# Side-chain swaps in a nanobody against a PadR family regulator

The target was a PadR family transcriptional regulator from Haloarculaceae.

Target sequence: MGPSDDDDVPRINTELQILKFMSDYDIPLQPRQIFGGMIVKEDVTFSYGTLQNKLSDLVEAGDLDRVKIDRDGSVDVMDDNEGGRANYLITERGKERIEREYP

Starting nanobody, numbered sequentially along the chain: EVQLQASGGGLVQPGGSLRLSCAASGIIVEEYTVSWYRQAPGKQREVVATINHAGIIFYQDSVEGRFTISRDMAKNTVYLQMNSLKPEDTAVYFCNARPRGSYDLNYWGQGTQVTVSS

The two are predicted to dock like this:
Amino acid sequence: MGPSDDDDVPRINTELQILKFMSDYDIPLQPRQIFGGMIVKEDVTFSYGTLQNKLSDLVEAGDLDRVKIDRDGSVDVMDDNEGGRANYLITERGKERIEREYP
Amino acid sequence: EVQLQASGGGLVQPGGSLRLSCAASGIIVEEYTVSWYRQAPGKQREVVATINHAGIIFYQDSVEGRFTISRDMAKNTVYLQMNSLKPEDTAVYFCNARPRGSYDLNYWGQGTQVTVSS
Repeated sequence: MGPSDDDDVPRINTELQILKFMSDYDIPLQPRQIFGGMIVKEDVTFSYGTLQNKLSDLVEAGDLDRVKIDRDGSVDVMDDNEGGRANYLITERGKERIEREYP
Repeated sequence: EVQLQASGGGLVQPGGSLRLSCAASGIIVEEYTVSWYRQAPGKQREVVATINHAGIIFYQDSVEGRFTISRDMAKNTVYLQMNSLKPEDTAVYFCNARPRGSYDLNYWGQGTQVTVSS
């Protein structure tokens, strides 16, 4: 358990790092935009594939929604089987998680 | 009533510059998250640059270093300075304002066309 790991409690896990990034901007973002922004702003040690898996986990937990921006600008939740590039947007639940868990 | 008036689009050659303006009424731009989005033919509308209520700025990686978002509080206006334009920047650009904490409430301006062609 070193300070770089975790320790334990203090370690910011990847899921929480991603959720914090999303909370700071509170806008719909595509995975490449999230990854690129986090690489510029943070010391990212995970892969793009890990990012995509964590985004899926965050949606399943209710902390993010998968959304699309329709032609008229409406932001709507995507159906599970809907194709196309998804954006992700933090929910109120995700914002509350950050307030309680982010050091 | 909230209104966003986007302007400043046009036709320019690759390497050129344009400045887009989003003049707002009915809101104070500093209290909102204000974003520029763009939509190219056949593509989904995507965020290009954002400045949130705390003044924190995001740029899409394809425009970082070339585009600059800024606010002029006296004019209640948000700008997008676009330098080193490339053909792939061709799109209709829209400004958007979202209140803090609102998922569903979005205000959009009319689009302004930017065309980068040699």

Nothing was measured; all structures and binding outcomes here were computed predictions.

## The aromatic contacts of CDR2 and CDR3

In round 1, F58I was applied to the binder's CDR2, and predicted binding went down. F58 had rested against target F21, Y25, L29, Q33 and G37, whereas the isoleucine variant could not be docked reliably. A smaller, branched side chain probably covered this broad, largely nonpolar patch less well.

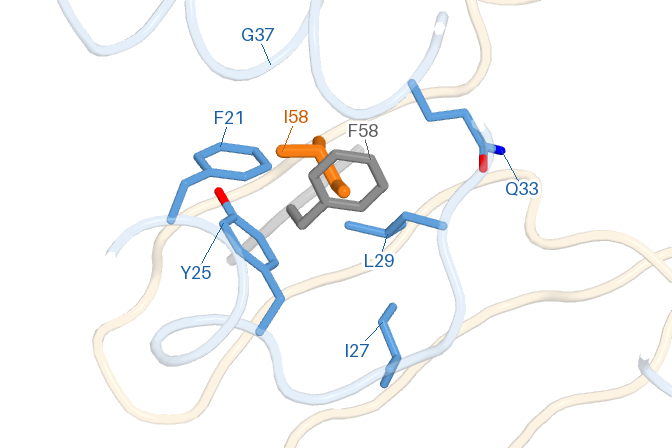
F58I near target F21, Y25, L29, Q33 and G37, with the old side chain gray, the new one orange and target residues blue. The close-ups each come from a single predicted structure, whose polar contacts are dashed; the description keeps to bonds found in a majority of the models.

After Y103F in round 2, predicted affinity was much lower. In CDR3, Y103 had hydrogen-bonded to target D65 and leaned on L89; with phenylalanine, the binder's placement became uncertain. Only the hydroxyl had been removed, suggesting that its bond helped position the starting design.

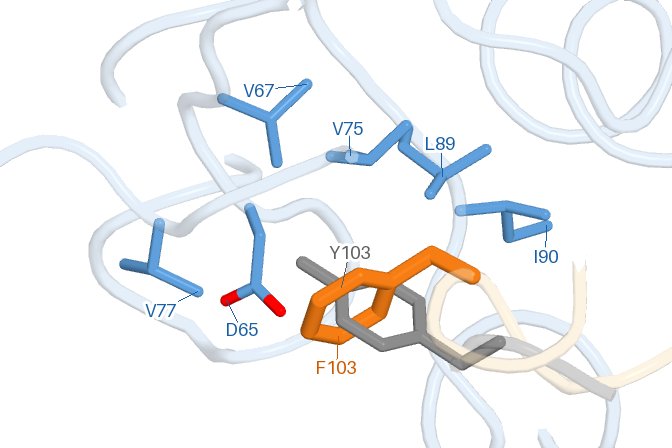
Y103F with target D65 and L89.

Round 3 brought N96F and a gain in modelled complex formation. N96, in CDR3, had lacked a lasting target contact, but the new ring reached target I27 and P28, plausibly burying their nonpolar surfaces. Binder Y37 gained a hydrogen bond to the P28 backbone and T50 met target Y25, while binder V47 and I56 lost packing on I27 and Y25, respectively. This design became the reference.

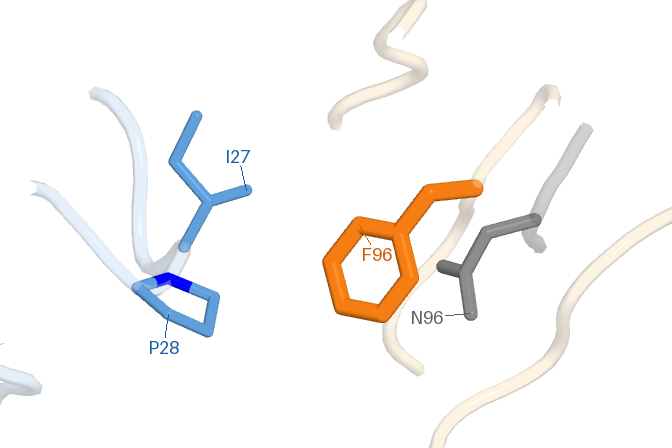
N96F with target I27 and P28.

## CDR3 position 106 and the CDR2 strand

Grafting N106R onto the reference in round 4 loosened its predicted grip. N106, in CDR3, had only grazed target V75, and arginine lay more fully against it. That contact did not explain the loss, although a nonpolar valine offers nothing to balance a charge.

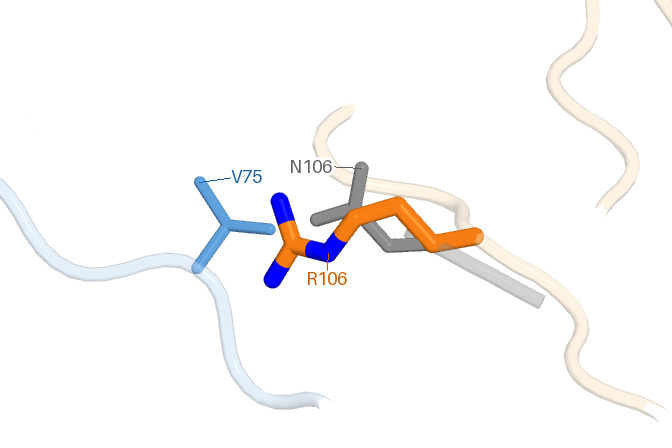
N106R with target V75.

When F58K was applied in round 5, predicted binding fell sharply. The ring's contacts around target F21, Y25 and L29 gave way to an unreliable binding geometry. A flexible, charged lysine was presumably a poor substitute for a flat hydrophobic face.

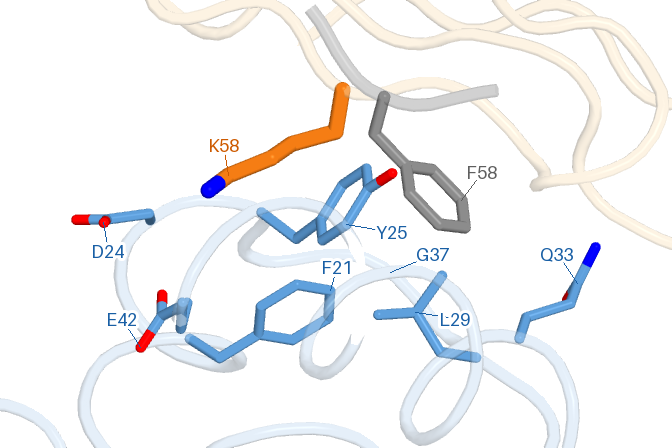
F58K near target F21, Y25, L29, Q33 and G37.

After I57D in round 6, computed affinity was higher. I57, in CDR2, had brushed target Y25 and K41. Aspartate formed a salt bridge with K41, and its backbone hydrogen-bonded to the same lysine, so a polar residue appeared to suit this spot. Binder Y103 also picked up target V67. The reference now carried N96F and I57D.

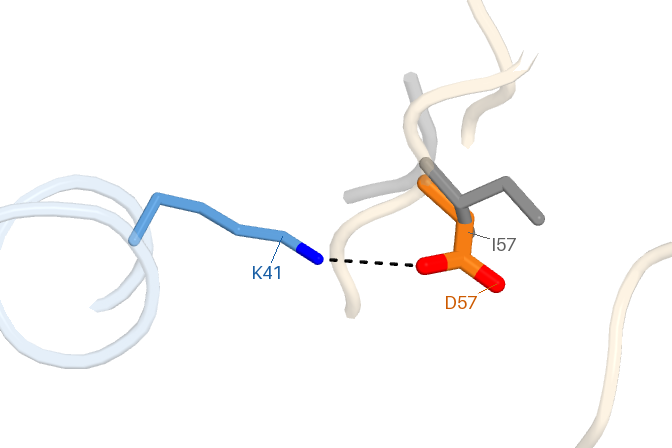
I57D with target K41.

Round 7 paired F58Y with a large loss in predicted complex formation. Tyrosine hydrogen-bonded to the backbone of target Q33 and kept touching G37, but gave up phenylalanine's packing on F21, Y25 and L29. Satisfying the hydroxyl may have drawn the ring away from its hydrophobic partners.

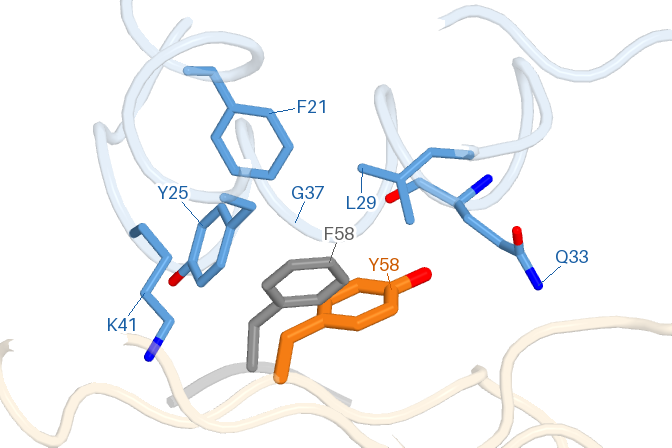
F58Y with target F21, Y25, L29, Q33 and G37.

Introducing D57T in round 8 greatly loosened the modelled grip. Threonine kept the backbone hydrogen bond to target K41 but not the salt bridge. Farther away, binder Y103 left target V67 and V77, and binder N106 left V75. The damage thus extended beyond the missing charge, perhaps through a shift of the whole binder.

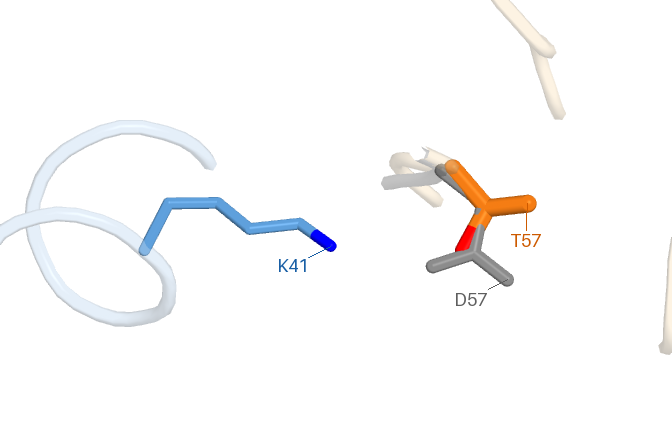
D57T with target K41.

With N106W applied in round 9, predicted binding went down. Tryptophan sat against target V75, as asparagine did in this reference. Framework Q44 gained hydrogen bonds to target N87 and the I69 backbone, but binder R98 lost target L89, and Y103 lost V67 and V77. The bulky ring may have displaced neighbouring CDR3 residues.

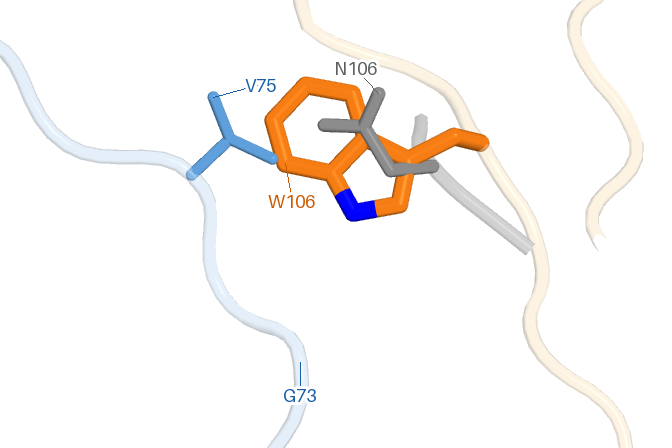
N106W with target G73 and V75.

## Around target Y25, K41 and V75

After T50P in round 10, predicted affinity was much higher. At this CDR2 position, proline touched the same target residues as threonine, Y25 and I27. Binder Q44 settled against target I69 and hydrogen-bonded to its backbone and to N87, while Y103 left V67. Since those Q44 bonds had also appeared with N106W, they were unlikely to be the whole explanation. Proline's compact ring may have fitted better or stiffened the backbone. T50P joined N96F and I57D in the reference.

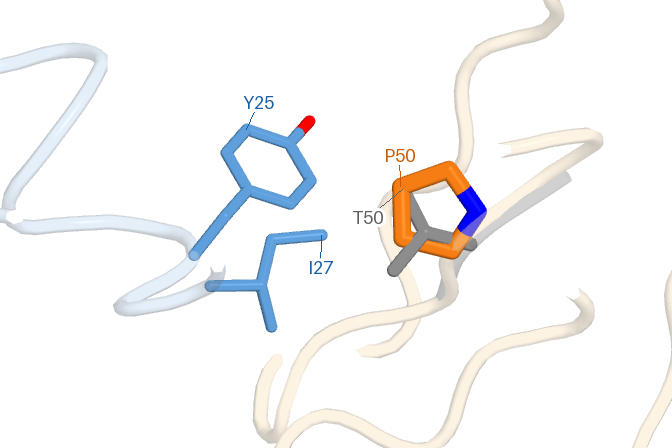
T50P with target Y25 and I27.

In round 11, P50E came with a steep loss in modelled complex formation. Proline had nestled against target Y25 and I27, while glutamate yielded no dependable docking arrangement. Burying a carboxylate against these hydrophobic side chains was probably costly.

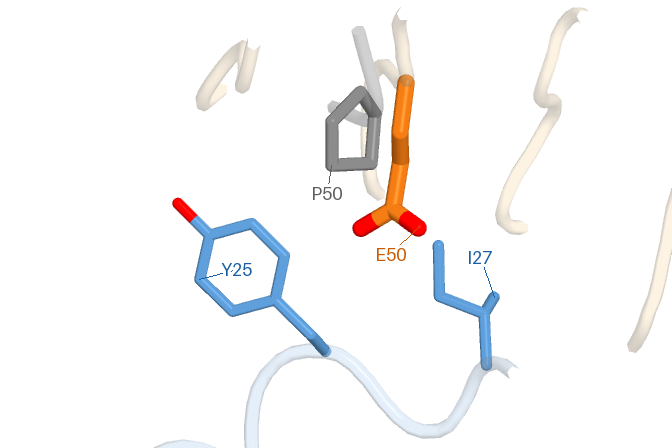
P50E near target Y25 and I27.

Grafting D57Q onto the reference in round 12 left its predicted grip about the same. Glutamine kept the backbone hydrogen bond to target K41 without the salt bridge, so the charge looked dispensable here. Isoleucine and threonine, both worse than aspartate, branch right beside the backbone, whereas aspartate and glutamine do not. Shape may have mattered more than charge, though the references differed. D57 stayed.

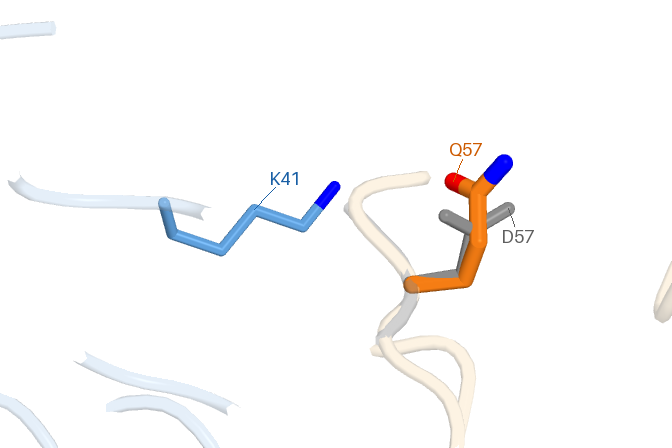
D57Q with target K41.

When N106R was applied to the proline-bearing reference in round 13, predicted binding dropped. Arginine traded asparagine's contact with target V75 for a hydrogen bond to S74, and binder R98 lost its bond to the backbone of target D26. As with tryptophan and the earlier arginine, a larger side chain seemed ill suited here.

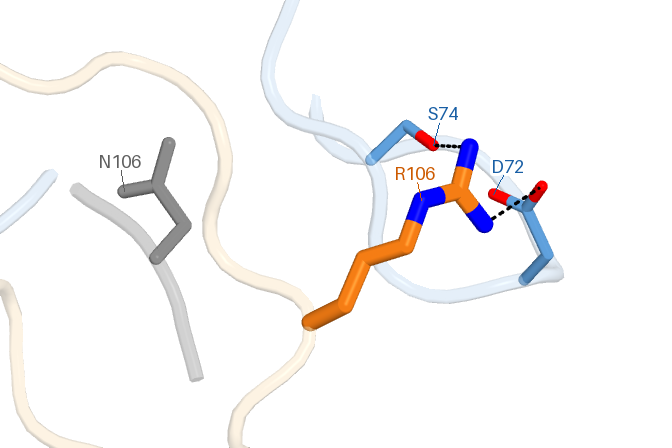
N106R with target D72 and S74, the old binder overlaid on the new pose.

## The D24 to I27 segment of the target

After T33L in round 14, computed affinity was far lower. In CDR1, T33 had hydrogen-bonded to the backbone of target Y25 while touching Y25 and I27. Leucine kept that packing and added D26, but had no hydroxyl for the bond. Binder P50 also lost Y25, N52 lost its bond to the D24 backbone, and N106 lost V75, suggesting that the extra bulk disturbed a close fit.

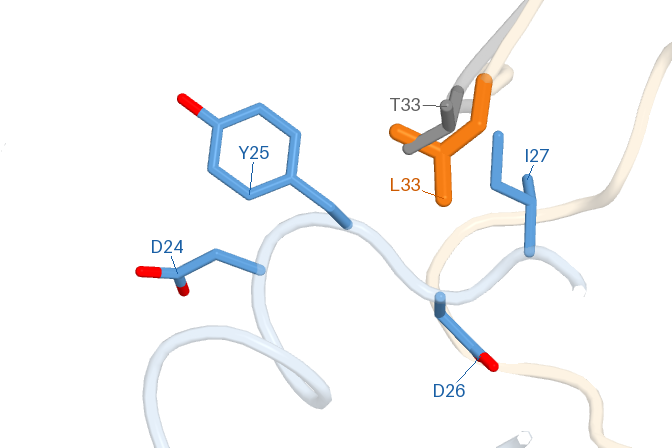
T33L with target D24, Y25, D26 and I27.

Round 15 combined P50I with a large loss in predicted complex formation. Isoleucine still touched target Y25 and I27, but binder Q44 lost its hold on I69 and N87. Hydrophobicity alone was apparently insufficient; proline's shape or backbone restraint probably helped seat the binder.

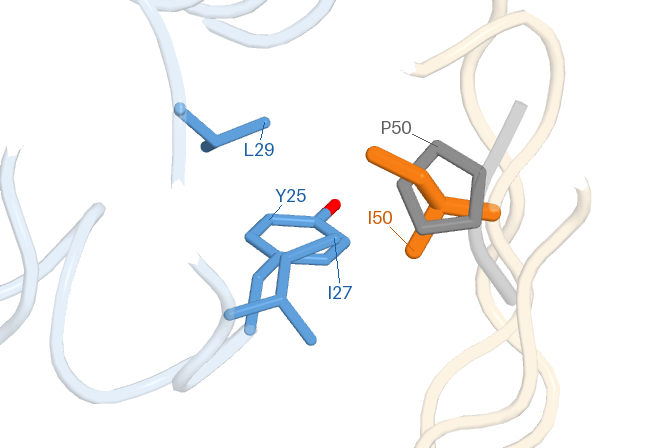
P50I with target Y25, I27 and L29.

Introducing N52D in round 16 loosened the predicted grip. In CDR2, N52 had hydrogen-bonded to the backbone of target D24. Aspartate stayed against Y25 but lost that bond, and binder Q44 lost I69. A carboxylate cannot donate to a backbone carbonyl as an amide can, and acidic D24 may also have repelled it.

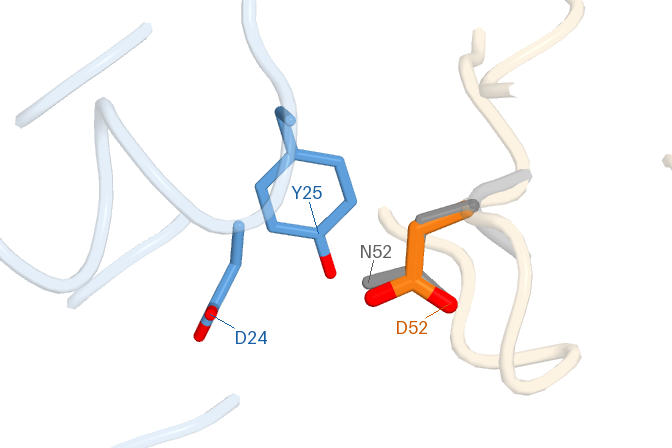
N52D with target D24 and Y25.

## What the target favored

The best design carried T50P, I57D and N96F. It was predicted to bind far better than the start, with a confidently modelled interface.

Final sequence: EVQLQASGGGLVQPGGSLRLSCAASGIIVEEYTVSWYRQAPGKQREVVAPINHAGIDFYQDSVEGRFTISRDMAKNTVYLQMNSLKPEDTAVYFCFARPRGSYDLNYWGQGTQVTVSS

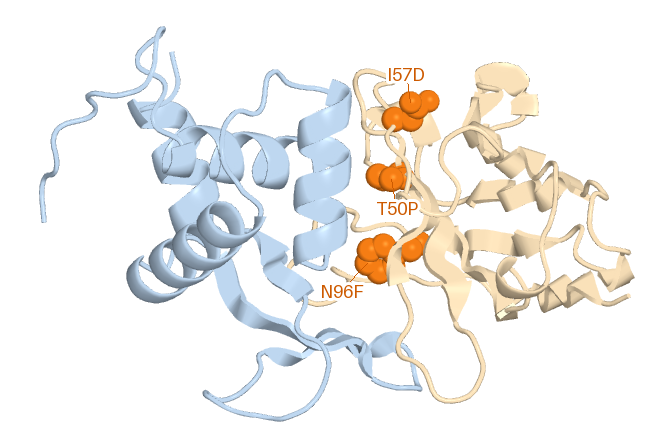
The final complex, with the target pale blue, the binder pale orange and side chains differing from the start as orange spheres.

The predictions favored well-fitted nonpolar side chains over the target's F21 to L29 region: binder F58 on F21, Y25 and L29, P50 on Y25 and I27, and F96 on I27 and P28. Beside them, they favored small hydrogen-bond donors, T33 and N52, facing the target backbone. Position 57 accepted aspartate or glutamine next to target K41, and position 106 did best with asparagine beside V75. The Y103 hydroxyl mattered in the starting model, although that residue was no longer a steady contact in the final one.

Binder R98 paired with target D26, and framework Y37, Q44, R45 and W108 gathered around target I69, but none was swapped, so their preferences remained untested. The predictions argued against charge at 50, 52 or 58, a smaller or hydroxyl-bearing side chain at 58, branching beside the backbone at 50 or 57, and added bulk at 33 or 106.